Interviewer: The target is a type II toxin-antitoxin system PemK/MazF family toxin: MKDQFEVWRYDFGKDKGGEHPAILISHPDICARGKVVNVLFCTSQRQSRRPYPHEVLLNGADGMDWETFCDCSVLYAVKSAALFGKRGKVTLERRRAIRAQVRNLFRLMATD

The starting minibinder is: MTDFQEIRLLAKRVFESSDTLGEFLDKSREAMAELLDKGEQKKANIYAPISTYVEIEAGGDLSKVTYFKNN

This is the structural model for those sequences.
């Protein structure tokens, strides 16, 4: 059973460099029971840089091995069964940041 | 018609056929599943933000929210 804001691994395909952390962003009921869930793409940062405005910095408290940026502008619909290797769950502070970014970035996509 | 226009029309039709926010999100998940089953990953990814934004704005129990179908 999966939950919102959990961090899992997913193979995003060759164009995205293969396996990356994926953060479950769908409603908790959909995460728990849904065959399809929506996830945010994350990329590990081995070089020091500042996150872009649409990125949220994650670290070990969020289940990452090293500093990782959650790219709130890159959203995938994925089969829940294709997620593997649960890493952890995003902290409450980071959940607020991610929710704010998703709300701001996708506001127009949800209205007609 | 572009993929974006196609998916926006699909999402609009799902919304118009739904009586509650929960129903909209359930039907949206099925639409995305159908797209994935056909190998249409790009189209499913265009649809995903629509449902995700609605989920984030709704918060809480989806079955109690009638935001889009409050007639």
């Amino acid at each position: 059973m999966k939950d919102q804001f959990e961090v899992w691994r997913y193979d995003f395909g060759k164009d995205k460099g293969g396996e990356h952390p994926a953060i479950l962003i769908s409603h908790p009921d959909i995460c728990a029971r849904g065959k399809v869930v929506n996830v945010l793409f994350c990329t590990s940062q081995r070089q020091s840089r500042r996150p872009y405005p649409h990125e949220v910095l994650l670290n070990g408290a969020d289940g990452m091995d090293w500093e990782t940026f959650c790219d709130c502008s890159v959203l995938y619909a994925v089969k829940s069964a294709a997620l593997f290797g649960k890493r952890g769950k995003v902290t409450l502070e980071r959940r607020r940041a991610i929710r704010a970014q998703v709300r701001n970035l996708f506001r127009l996509m949800a209205t007609d | 018609m572009t993929d974006f226009q196609e998916i926006r029309l699909l999402a609009k039709r799902v919304f118009e056929s739904s009586d509650t926010l929960g129903e909209f999100l359930d039907k949206s998940r099925e639409a995305m599943a159908e797209l994935l089953d056909k190998g249409e990953q790009k189209k499913a990814n265009i649809y995903a933000p629509i449902s995700t934004y609605v989920e984030i704005e709704a918060g809480g129990d989806l079955s109690k929210v009638t935001y889009f179908k409050n007639n």

The structures and binding effects described here may be plausible, but they are predicted, not measured.

What does G to T at binder position 60 do?

Designer: It is predicted to be neutral. The glycine, in a loop, hydrogen bonds through its backbone to target H27, while threonine only grazes that residue, so the bond seems dispensable. The starting design remains the reference, on which variants are built and judged.

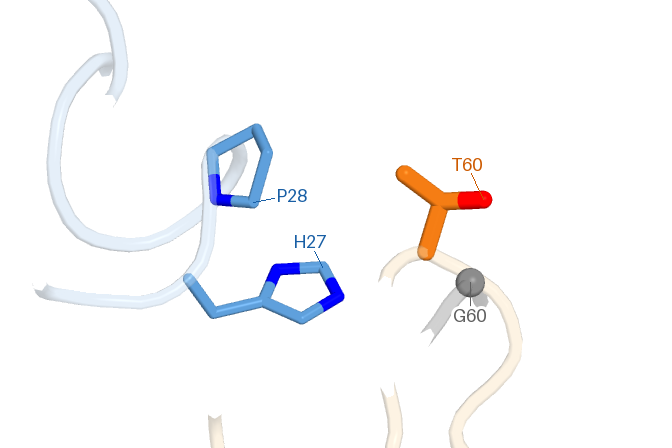
G to T at position 60 with target H27 and P28, showing the old side chain in gray, the new in orange and target residues in blue. Here and below, any dashes link polar atoms that lie close in one sampled model; a bond that most other predictions lack is treated as absent in the text.

Interviewer: What about L to Y at position 36, I to Y at 50 and E to M at 57 together?

Designer: Computed binding drops sharply, with no reliable placement of the binder. In the reference, L36 rests against target V36, V78 and K79, I50 meets target M109, and E57 forms a salt bridge with target R103. The tyrosines may be too bulky, but no single substitution can be blamed.

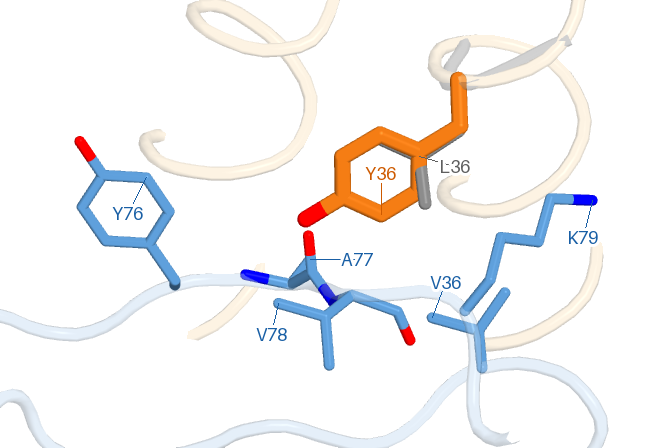
L to Y at position 36, overlaid on the reference pose, with target V36, V78 and K79.

Interviewer: And E to Q at position 55?

Designer: That ranks far worse. E55, in helix 3, lies against target H27 and hydrogen bonds to its backbone. The variant has no dependable pose, and the contacts do not explain why so similar a side chain costs so much.

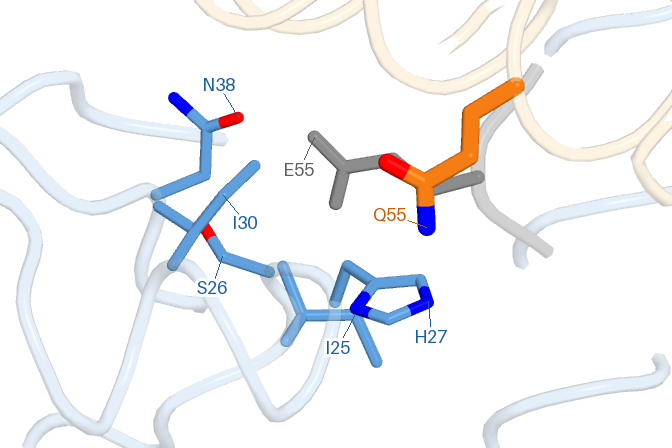
E to Q at position 55, with target S26 and H27.

Interviewer: How does Q to M at position 41 fare?

Designer: It is predicted to be strongly deleterious, leaving the binder's position uncertain. Q41, in helix 3, leans on target Y76 and hydrogen bonds to the A77 backbone. Methionine lacks the amide, which probably anchors this part of the helix.

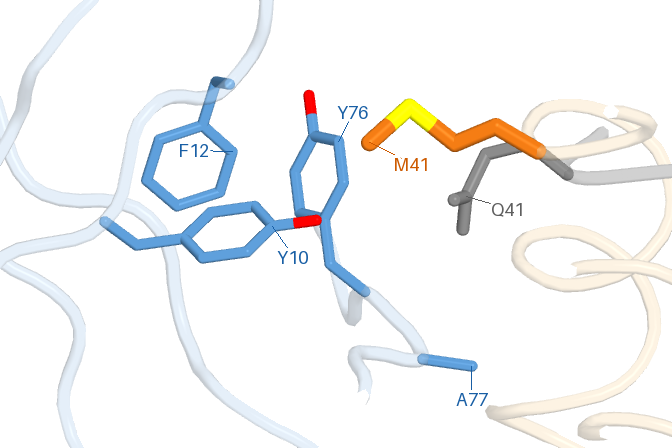
Q to M at position 41, with target Y76 and A77.

Interviewer: And I to L at position 50?

Designer: It ranks about the same. I50, in helix 3, touches target M109, whereas leucine keeps no consistent contact, suggesting that this packing contributes little.

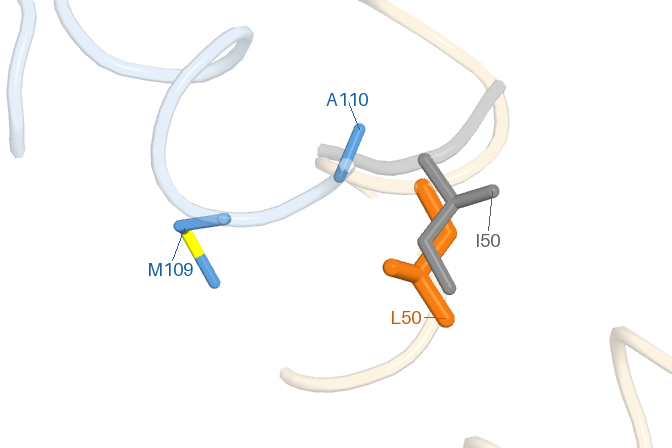
I to L at position 50, with target M109 and A110.

Interviewer: What about E to D at position 55?

Designer: Computed binding goes up, and this becomes the reference. Aspartate gives up the hydrogen bond to target H27 but sits against both S26 and H27. A shorter side chain may fit better beside this target loop.

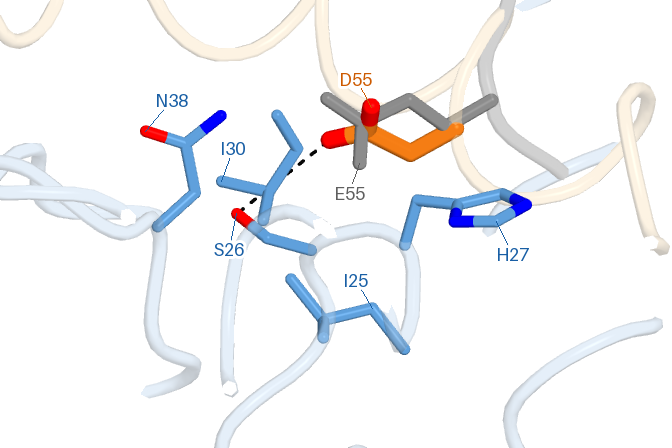
E to D at position 55, with target S26 and H27.

Interviewer: What happens with P to R at position 49?

Designer: The modelled interface improves greatly, and the substitution is carried forward. Proline contacts target L75 and F106. Arginine keeps L75, while binder F4 gains contact with target A110, T111 and D112. Proline cannot donate a helical backbone hydrogen bond, so the benefit may come from a more regular helix 3.

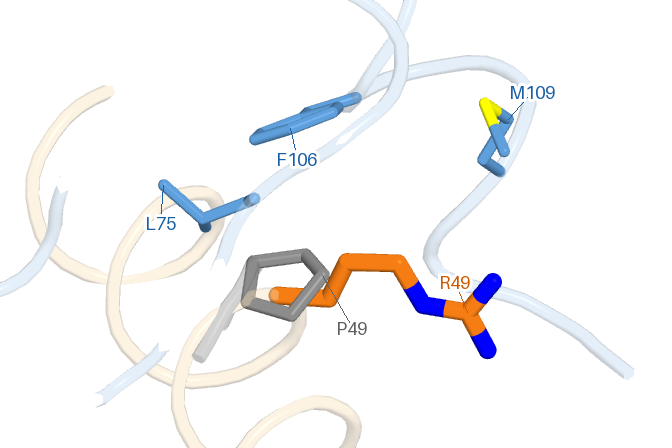
P to R at position 49, with target L75, F106 and M109.

Interviewer: And I to F at position 56?

Designer: It ranks better and becomes the reference. Isoleucine, in helix 3, touches target V102 and R103, and the ring additionally reaches I25 and R99. Its longer reach may outweigh losses elsewhere, including the contacts of binder Y53 and Y67 with target A110.

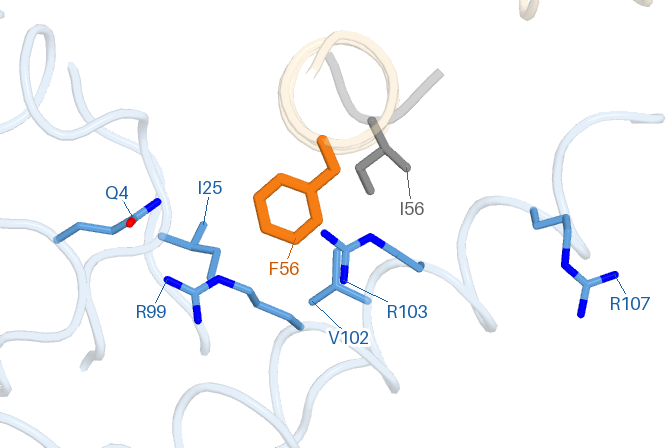
I to F at position 56, with target I25, R99, V102 and R103.

Interviewer: How about D to W at position 37?

Designer: Computed binding is about level, so D37 stays. Its salt bridge from helix 2 to target K79 disappears, tryptophan finds no lasting partner, and binder L36 also loses K79. That lysine seems to matter little.

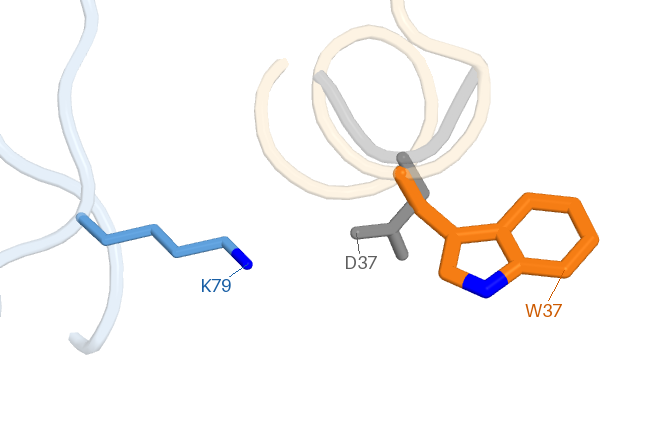
D to W at position 37, with target K79.

Interviewer: What comes of F to Y at position 4, T to I at 52 and Y to R at 53?

Designer: The modelled interface deteriorates badly. Position 4 loses target D112, while I52 keeps target I25 and F106 and adds L75. Y53 lies against target F106 and R107, but arginine merely brushes F106 and A110. Trading a ring for a positive charge near R107 may hurt, though that substitution is not isolated.

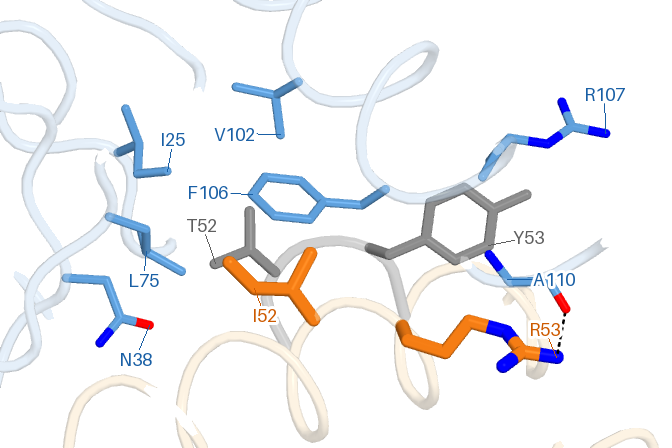
T to I at position 52 and Y to R at 53, with target I25, L75, F106 and R107.

Interviewer: And N to I at position 45?

Designer: Computed binding falls steeply, and no trustworthy pose emerges. Like Q41 a helical turn earlier, N45 contacts target Y76 and hydrogen bonds to the A77 backbone. Isoleucine's side chain cannot make that bond, a likely reason for the loss.

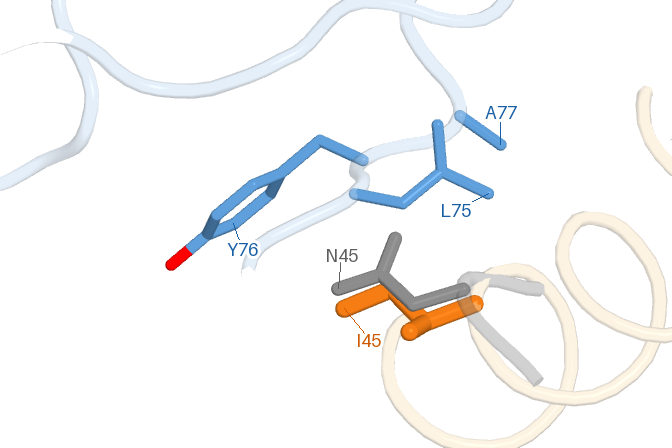
N to I at position 45, with target L75, Y76 and A77.

Interviewer: What about F to H at position 4, Q to M at 41 and Y to P at 53?

Designer: The variant ranks far worse and sits differently on the target. Position 4 loses target D112, M41 leaves target Y76 and A77 to skim Y10 and F12, and P53 keeps target F106 but not R107. The methionine is already deleterious alone in an earlier reference, and proline may also distort helix 3.

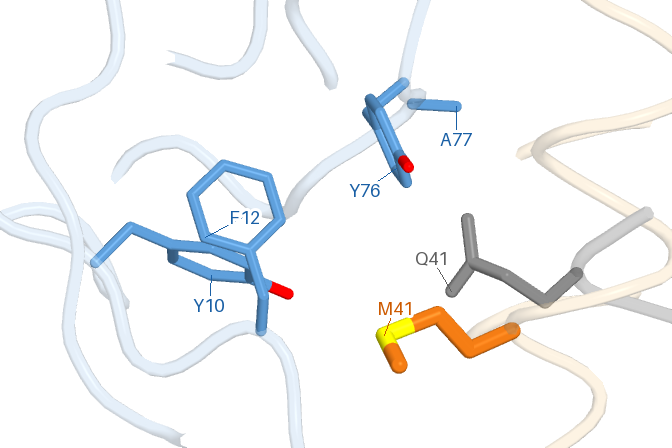
Q to M at position 41, with target Y10, F12, Y76 and A77.

Interviewer: And F to R at position 4, R to Y at 29 and Y to A at 67?

Designer: Together they are predicted to be beneficial, and all enter the reference. In helix 1, R4 exchanges contact with target D112 for hydrogen bonds to the L108 and M109 backbone. In helix 2, R29 touches target G34 and V36, whereas Y29 covers target I30, V36 and V37 and hydrogen bonds to S26 and N38. A67, in a loop, still meets target A110. Tyrosine's ring and hydroxyl plausibly suit that partly polar patch, but the credit cannot be divided.

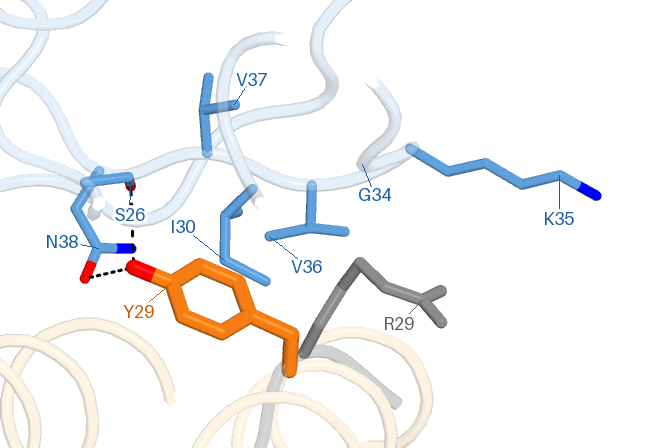
R to Y at position 29, with target S26, I30, V36, V37 and N38.

Interviewer: What does D to N at position 26 do?

Designer: It is predicted to be neutral and is not kept. Either side chain, on helix 2, hardly reaches target I30, so the charge probably matters little.

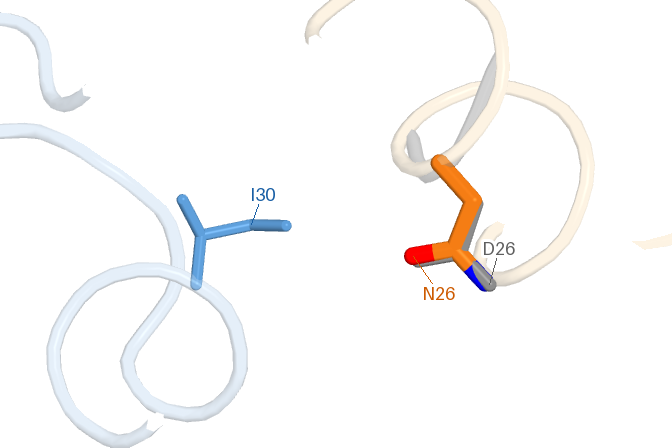
D to N at position 26, with target I30.

Interviewer: And D to V at position 55?

Designer: The ranking hardly moves, so D55 stays. Valine loses the contact with target H27, which suggests that neither that contact nor the charge is essential in this reference.

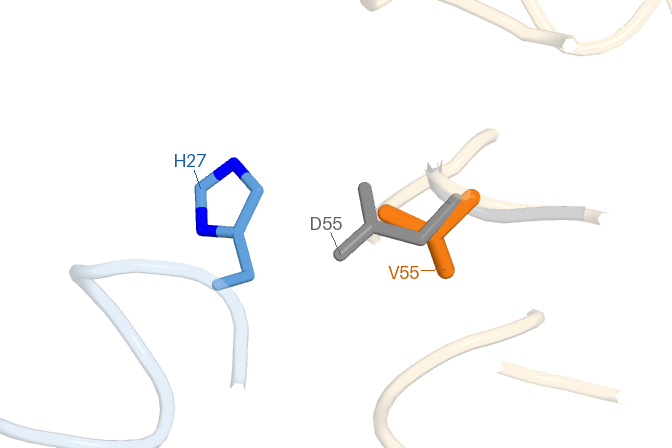
D to V at position 55, with target H27.

Interviewer: How does L to V at position 21 fare?

Designer: Computed binding holds steady, and the reference is unchanged. L21, in helix 2, only brushes target H27, so the smaller valine apparently gives up little by falling out of contact.

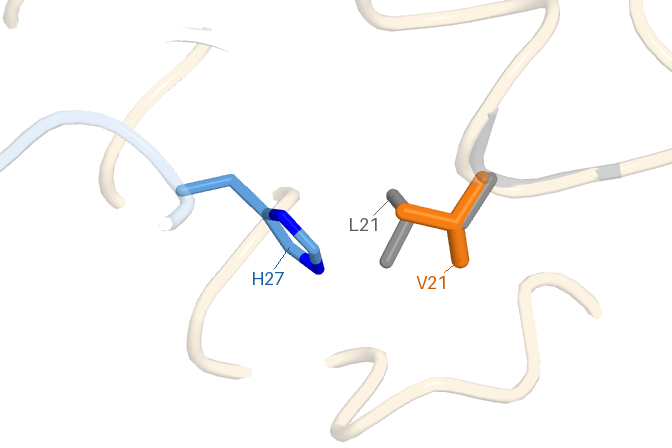
L to V at position 21, with target H27.

Interviewer: And F to Q at position 56?

Designer: It ranks about equally, so F56 stays. Glutamine loses target I25, V102 and R103 but keeps R99 and hydrogen bonds to its backbone. That bond may compensate, along with new contacts from binder M32 and T52 to target A77 and F106, respectively.

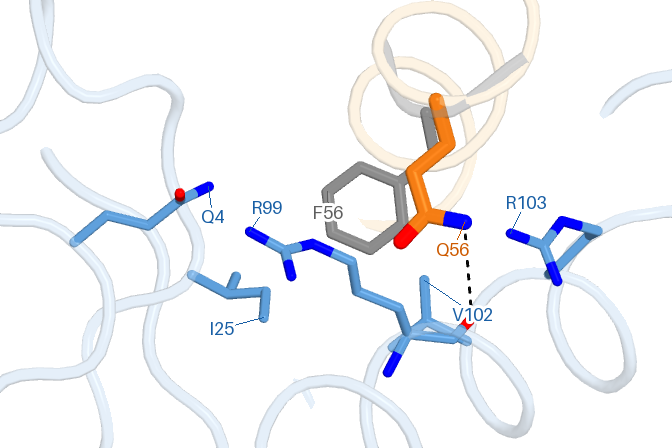
F to Q at position 56, with target I25, R99, V102 and R103.

Interviewer: Which design ranks best overall?

Designer: The current reference, which carries R4, Y29, R49, D55, F56 and A67 and ranks far better than the start: MTDRQEIRLLAKRVFESSDTLGEFLDKSYEAMAELLDKGEQKKANIYARISTYVDFEAGGDLSKVTAFKNN

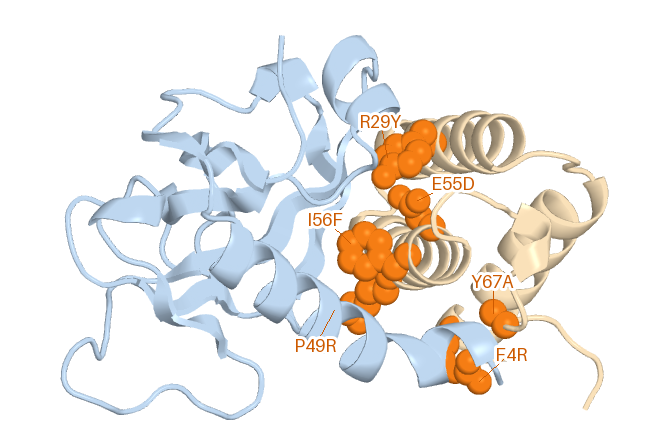
The final complex, with the target pale blue, the binder pale orange and side chains that differ from the start as orange spheres.

Interviewer: What does this target want from a binder?

Designer: The predictions favor an interface built around helix 3, with amides at positions 41 and 45 to meet target Y76 and the A77 backbone. They prefer arginine to proline at 49, beside target L75, F106 and M109. Short side chains do well at 55, and either phenylalanine or glutamine serves at 56, reaching target R99.

Support is less direct for leucine at 36, threonine at 52, tyrosines at 29 and 53, and arginine at 4, since those positions change only in combinations. Positions 21, 26, 37, 50 and 60 tolerate the single substitutions tried. The predictions disfavor proline in helix 3, glutamine at 55, and hydrophobic replacements for the amides at 41 and 45.